The target is the molybdopterin synthase sulfur carrier subunit from a Planctomycetaceae bacterium.

Target sequence: MVTIRLPESLAKYCGGRRDQQVGVGTVAAAIDELVDSFPDIGSRVLDESGRLRVHLMVLCNDQAVRPGDFETQELVDGDELSLLFLAGGG

Starting nanobody binder, numbered sequentially rather than by an antibody scheme: EVQLVESGGGLVQPGGSLRLSCAASGYTGIILIAGWYRQAPGKGREFVAAINIDDRTEYADSVKGRFTISRDNSKNTVYLQMNSLRAEDTAVYYCAALITSRGVREYWGQGTQVTVSS

This is the structural model for those sequences.
């Protein structure tokens, strides 16, 4: 399992919980699973074309993941993804 | 310590152009995302444009086709080219960025005034 840590401002779209569990896979697949589980978060994390918003940065174990690597970077059990928004948390 | 310093604001007539600059200093990592936000008197702060480390850009609908965000990593500077300016673009413009330094943190500039008036 991989843990996704959400900004506080998005917790309300995920039942008030800031961390969510998803299966292993790519970074992109983890985000897709999150949106599938909580569709209301989709407009906050995805643009109109279904790609991650430019405002969003993903850290894997506190290391930035380039947006161009989301489809190819593999996660392992116990990995932690953090979502950060520019202007989203202060 | 990290600083973002905006420049390039001023008074311009409708239809005119300005180029804003945001110079970033005081860090050892990289800018992950940079953006421009604006706030008119009595209104909330609104998104204008953003650029990420892969040079993908996003714009508010109200500025698409008129404004262009870009960056020069060799100068640690982010730009906003503003063309075809309108009175509704009048605001204080703020640069913001997520920067690696001691962790990933969000930083803001002090703002630069843009006034579009006859």
């Amino acid at each position: 399992m991989v843990t996704i840590r959400l900004p506080e401002s998005l917790a309300k779209y995920c039942g008030g919980r800031r961390d969510q569990q998803v299966g292993v896979g790519t970074v992109a697949a983890a985000i897709d699973e999150l949106v599938d589980s909580f569709p209301d978060i989709g407009s906050r994390v995805l643009d109109e074309s279904g790609r991650l918003r430019v405002h969003l940065m993903v850290l894997c174990n506190d290391q930035a993941v380039r947006p161009g690597d989301f489809e190819t970077q593999e996660l392992v059990d116990g990995d932690e993804l953090s979502l950060l928004f520019l202007a989203g948390g202060g | 310590e990290v600083q973002l310093v905006e420049s390039g604001g001023g008074l311009v007539q409708p239809g005119g152009s300005l180029r804003l600059s945001c110079a970033a200093s005081g860090y050892t990592g990289i800018i992950l995302i940079a953006g421009w936000y604006r706030q008119a008197p009595g209104k909330g702060r609104e998104f204008v444009a953003a650029i990420n480390i892969d040079d993908r850009t996003e714009y508010a609908d109200s500025v698409k086709g008129r404004f262009t965000i870009s960056r020069d990593n060799s100068k640690n500077t982010v730009y906003l080219q503003m063309n075809s300016l309108r009175a509704e673009d009048t605001a204080v413009y703020y640069c913001a960025a997520l920067i690696t330094s001691r962790g990933v943190r969000e930083y803001w500039g002090q703002g630069t005034q843009v006034t579009v008036s006859s």

All structures and outcomes described here are computed predictions, and none has been measured experimentally.

What do the binder mutations L32M and D54E do to the starting design?

They bring a predicted gain, and this variant becomes the parent. In CDR1, Met32 keeps leucine's contacts with target Met57 and Ala64. In CDR2, the longer Glu54 moves its salt bridge from target Arg66 to Arg51, retaining the Pro67 contact and the hydrogen bond to the Gly68 backbone. Either mutation could be responsible.

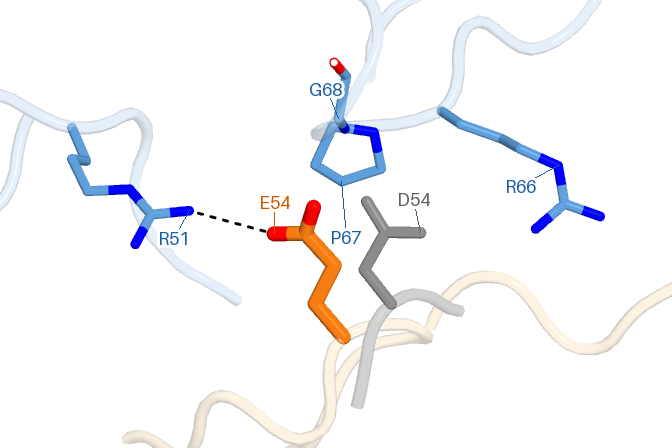
D54E is shown with target Arg51, Arg66, Pro67 and Gly68, with the old side chain gray, the new one orange and the target blue. Dashes in these pictures mark polar contacts in a single prediction; a bond that most other predictions lack is treated as absent in the text.

How do I33L, G35S and A96E fare together?

They are predicted to be strongly deleterious, and the parent stays. Its Ile33 lies against target His55, Leu56, Met57 and Leu86, and Ala96 also meets Leu86. The variant cannot be placed reliably, so a penalty for putting charge beside that leucine is only a guess.

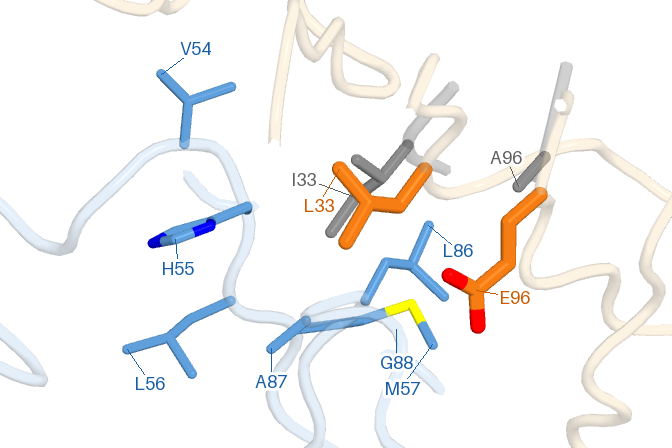
I33L and A96E appear with target His55, Met57 and Leu86.

What follows from I53L, R56K and E106K?

The set is expected to reduce affinity and is dropped. Lys56 loses arginine's salt bridge to target Asp47 and hydrogen bond to the Leu52 backbone, while Leu53 loses target Pro67. Lys106 finds different backbone partners, apparently without making up the difference.

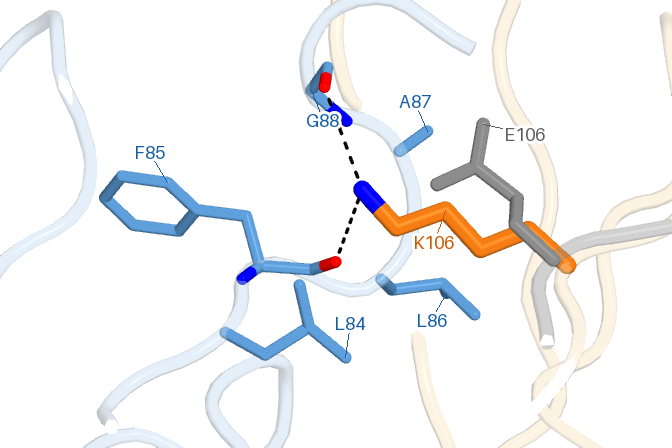
E106K is shown beside target Phe85, Ala87 and Gly88.

How does I53E with R56M compare with the parent?

It gives a predicted loss and is set aside. Glu53 forms a salt bridge with target Arg66 but gives up Pro67, and Met56 only grazes the target. One new charge pair seems insufficient to replace the lost packing and polar bonds.

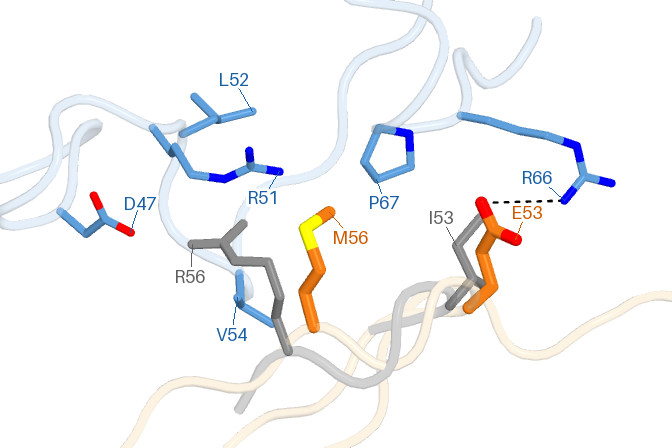
R56M and I53E appear with target Asp47, Arg51, Arg66 and Pro67.

What about L98F and T100E, both in CDR3?

This pair is predicted to be beneficial and joins the parent. Leu98 touches target Met57 and Leu86, whereas the larger Phe98 also reaches Leu84 and Phe85, plausibly covering this hydrophobic patch better. Glu100 turns a faint contact with target Ala64 into a hydrogen bond to its backbone. Their contributions cannot be separated here.

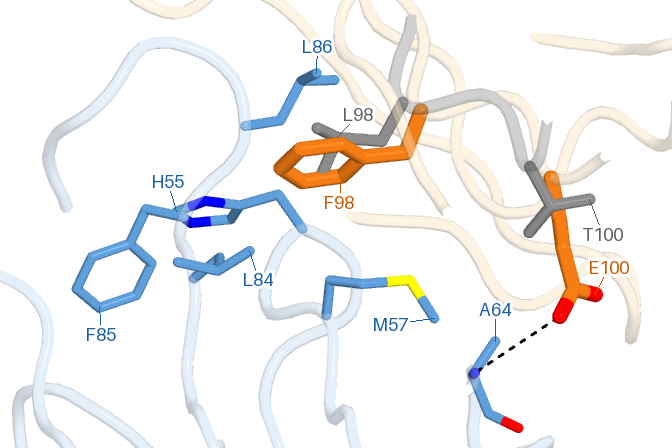
L98F and T100E are shown with target Met57, Ala64 and Leu84 through Leu86.

What happens with A50L and I53D?

A loss is predicted, so neither is kept. Leu50 presses more closely on target Val54 and His55, and Asp53 trades target Pro67 for a salt bridge with Arg66. However, binder Tyr37 and Glu58 lose hydrogen bonds to the target backbone, suggesting that the pair disturbs its surroundings.

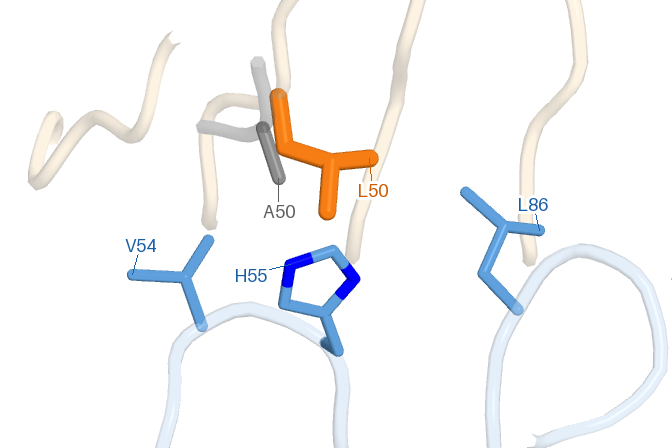
A50L appears beside target Val54, His55 and Leu86.

How does the binder respond to I51L and T57N?

They are expected to reduce affinity and are discarded. Both positions merely brush target Val54, before and after. Binder Glu54 loses its salt bridge to target Arg51, but the mutated residues' own contacts do not explain the result.

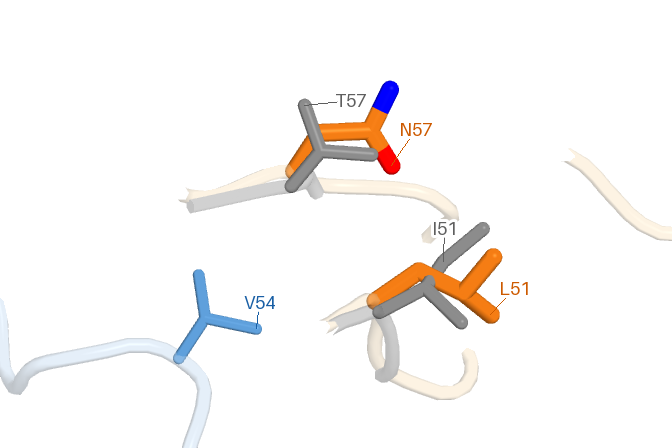
I51L and T57N are shown near target Val54.

What is the effect of R56D, R102G and E106N?

The combination is predicted to be roughly neutral, leaving the parent unchanged. Asp56 replaces a like-charge approach to target Arg51 with a salt bridge, but the Arg56 bridge to target Asp47 and the Glu54 bridge to Arg51 disappear, perhaps cancelling the benefit. Asn106 shifts a backbone hydrogen bond from target Ala87 to Leu86. Position 102 makes no lasting contact.

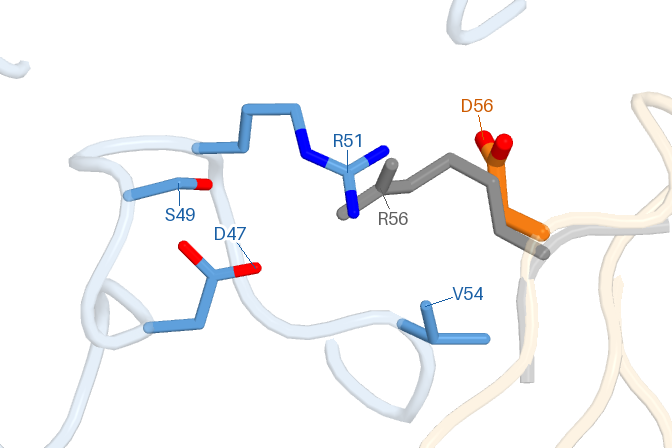
R56D appears with target Asp47, Ser49, Arg51 and Val54.

Where do E54I and E100W lead?

They lead to a predicted loss and are not retained. Trp100 spreads over target Asp62, Gln63 and Ala64, and Ile54 still meets target Pro67. Yet the glutamates' hydrogen bonds to the target backbone vanish, along with the Arg51 salt bridge, and added nonpolar surface apparently does not compensate.

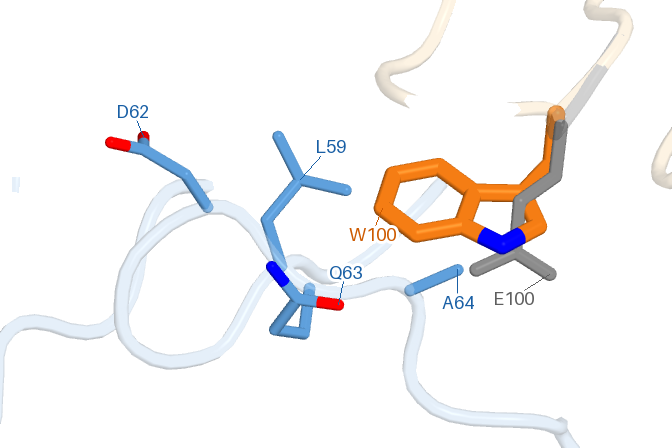
E100W is shown with target Leu59, Asp62, Gln63 and Ala64.

What if G35M accompanies R102G and E106N?

This variant is expected to enhance affinity and becomes the parent. Gly35 scarcely reaches the target, whereas Met35 rests against its His55 and Leu86. Asn106 keeps target Leu86 but loses the Ala87 hydrogen bond. Elsewhere, binder Glu58 gains hydrogen bonds to target His55, and binder Arg45 a backbone bond to target Gly89. Methionine filling a gap is a plausible explanation, though G35M is not tested alone.

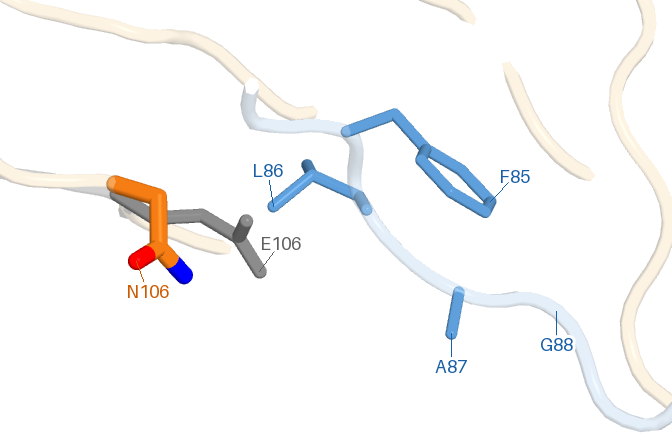
E106N appears beside target Phe85 through Gly88.

How do M32Y and E58D perform?

They are predicted to be deleterious, and the parent stands. Asp58 preserves the salt bridge to target Arg53 but loses the hydrogen bonds to Val54 and His55, suggesting that reach matters as well as charge. Tyr32 also gives up target Arg66.

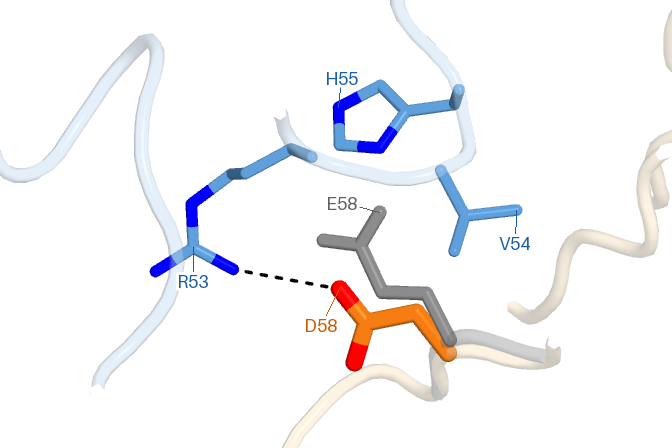
E58D is shown with target Arg53, Val54 and His55.

What comes of M35H and V104F?

A large predicted loss rules them out. His35 keeps methionine's partners, but Phe104 and binder Met32 both lose target Ala64, and binder Glu58 loses its bonds to target His55. The rigid rings may fit less well than the side chains they replace.

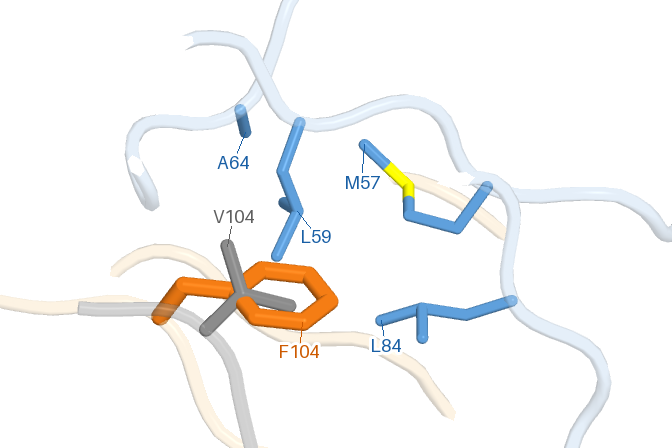
V104F appears with target Met57, Leu59, Ala64 and Leu84.

How does the pair E54T and N106R turn out?

It is expected to reduce affinity sharply and is dropped. In the parent, Glu54 engages target Pro67 and Gly68, and Asn106 touches target Leu86. No dependable binding arrangement emerges for the variant, so the cause remains open.

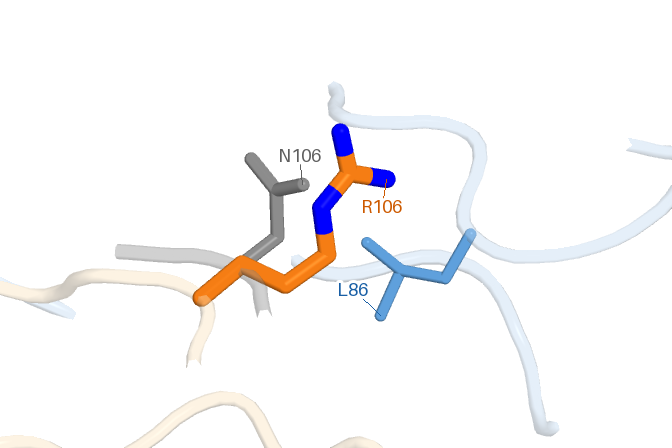
N106R is shown near target Leu86.

What do A50S and N52A change?

They are predicted to be strongly deleterious, so the parent remains. Ser50 adds contact with target Val54, but Ala52 largely loses asparagine's hold on that residue. Binder Ile53 also leaves target Pro67, which may mean that CDR2 sits differently.

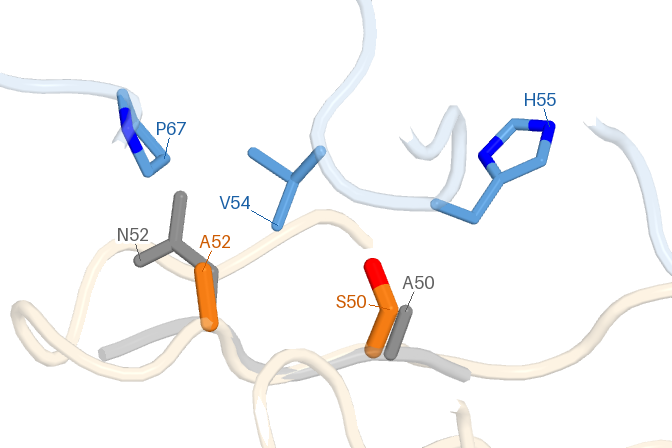
A50S and N52A appear with target Val54, His55 and Pro67.

What happens when M32L and F98L restore the starting leucines?

The predicted loss is large, and the reversions are rejected. Leu98 no longer reaches target Leu84 or Phe85, and Leu32 loses target Arg66. This fits a role for the aromatic ring at 98, although both mutations may contribute.

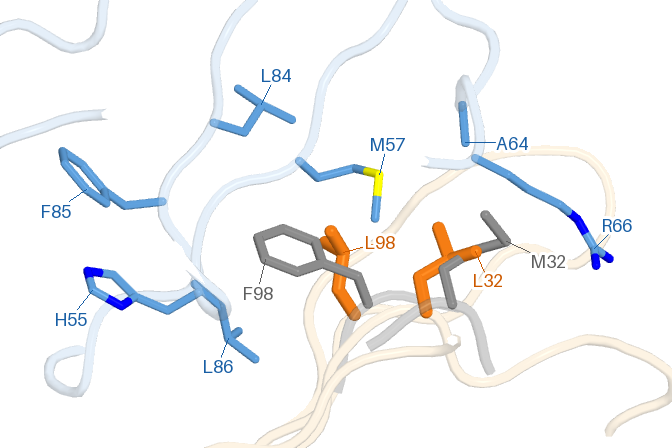
F98L and M32L are shown with target Met57, Arg66, Leu84 and Phe85.

And what of F98Y with N106A?

Little change in affinity is expected, and the parent is kept. Tyr98 preserves phenylalanine's contacts and adds a hydrogen bond to the backbone of target Phe85, while Ala106 almost loses target Leu86. The effects could be small or could offset each other.

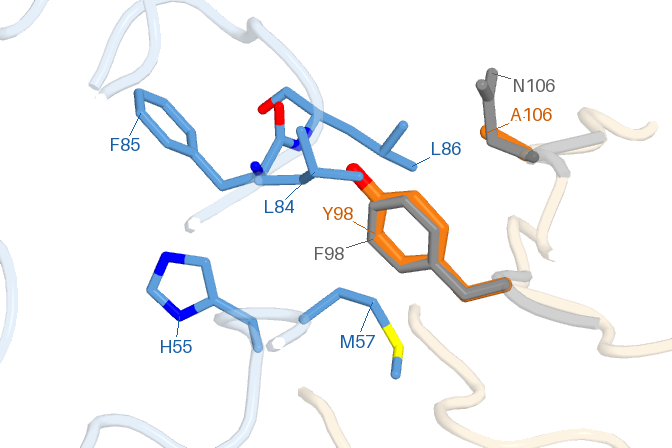
F98Y and N106A appear with target Met57 and Leu84 through Leu86.

How do A50V, I53L and T57I affect the design?

They produce a large predicted loss and are discarded. Their own contacts hardly change, apart from Val50 adding target Val54. However, binder Met35 loses target His55 and binder Tyr37 loses target Leu86, so the reshaped CDR2 may unsettle the wider interface.

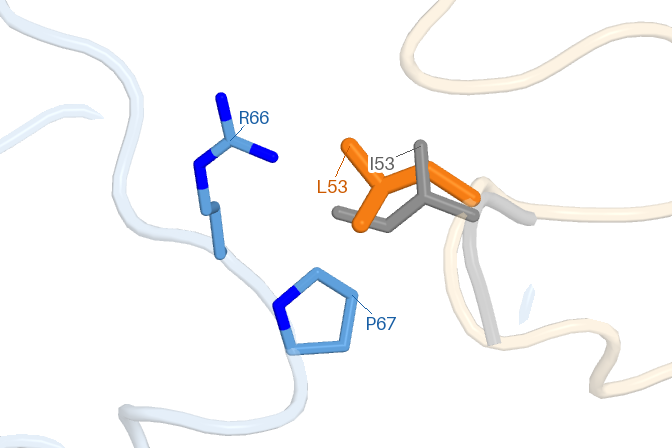
I53L is shown beside target Arg66 and Pro67.

What results from I33V, N52G and F98Y?

Affinity is expected to fall steeply, and none is adopted. The shorter Val33 loses target His55, and Gly52 only skims target Val54. Tyr98 makes the same contacts as in the neutral variant, which casts suspicion on the two truncations without proving either responsible.

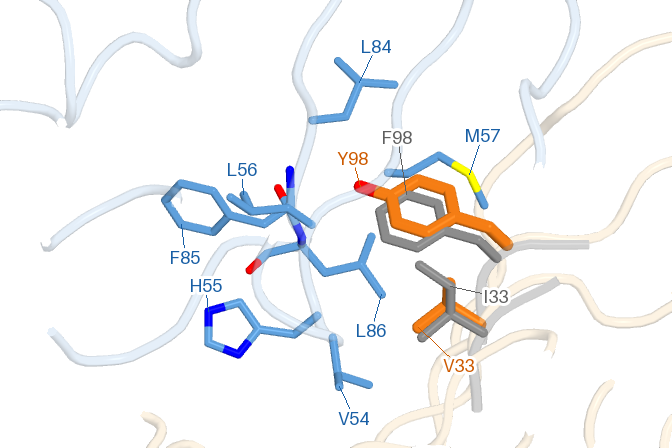
F98Y and I33V appear with target His55, Met57 and Phe85.

How does a variant with I33M, M35S and E58Y fare?

It is predicted to be strongly deleterious and does not replace the parent. Met33 exchanges target Met57 for Leu86, while Ser35 loses target His55 and only grazes Leu86. Tyr58 lies against target Val54 and His55 without glutamate's salt bridge or hydrogen bonds. Lost packing and lost polar bonds probably both contribute.

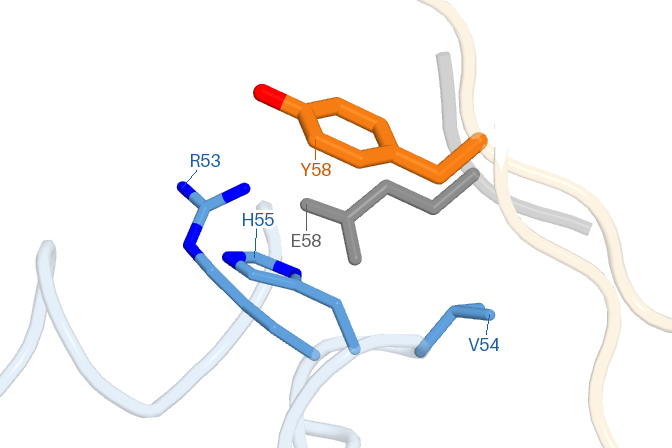
E58Y is shown with target Arg53, Val54 and His55.

The best design carries L32M, G35M, D54E, L98F, T100E, R102G and E106N. It shows a large predicted gain over the start, with a confidently modelled interface.

Final sequence: EVQLVESGGGLVQPGGSLRLSCAASGYTGIIMIAMWYRQAPGKGREFVAAINIEDRTEYADSVKGRFTISRDNSKNTVYLQMNSLRAEDTAVYYCAAFIESGGVRNYWGQGTQVTVSS

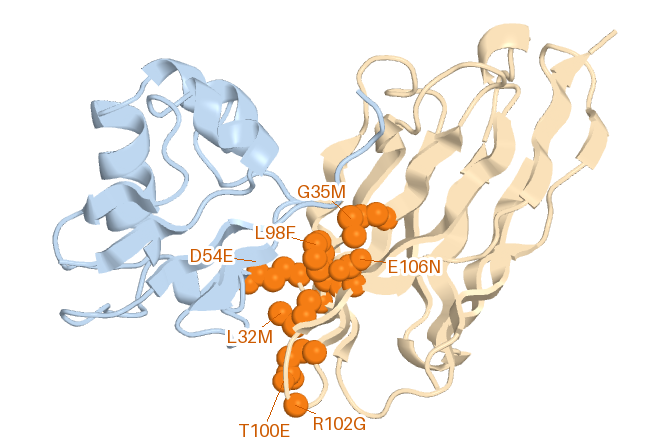
The final complex is shown with the target pale blue, the binder pale orange and the side chains that differ from the start as orange spheres.

The predictions favor a binder that covers the target's His55, Met57 and Leu84 through Leu86 with well-fitted hydrophobic side chains: Met32, Ile33, Met35, Val104 and an aromatic ring at 98, supported by framework Tyr37. In CDR2, they favor Glu58 for its reach to target Arg53, Val54 and His55, Asn52 against target Val54, and Ile53 and Glu54 along target Arg66 through Gly68. Binder position 106 accepts several residues, though both variants with a positive charge there bring predicted losses.

Because the mutations come in groups, these preferences are inferences. The predictions argue against replacing binder Ala50, shortening residues 33, 52 or 58, putting charge at 96 or bulk at 104, and trading hydrogen bonds to the target backbone for extra nonpolar contact.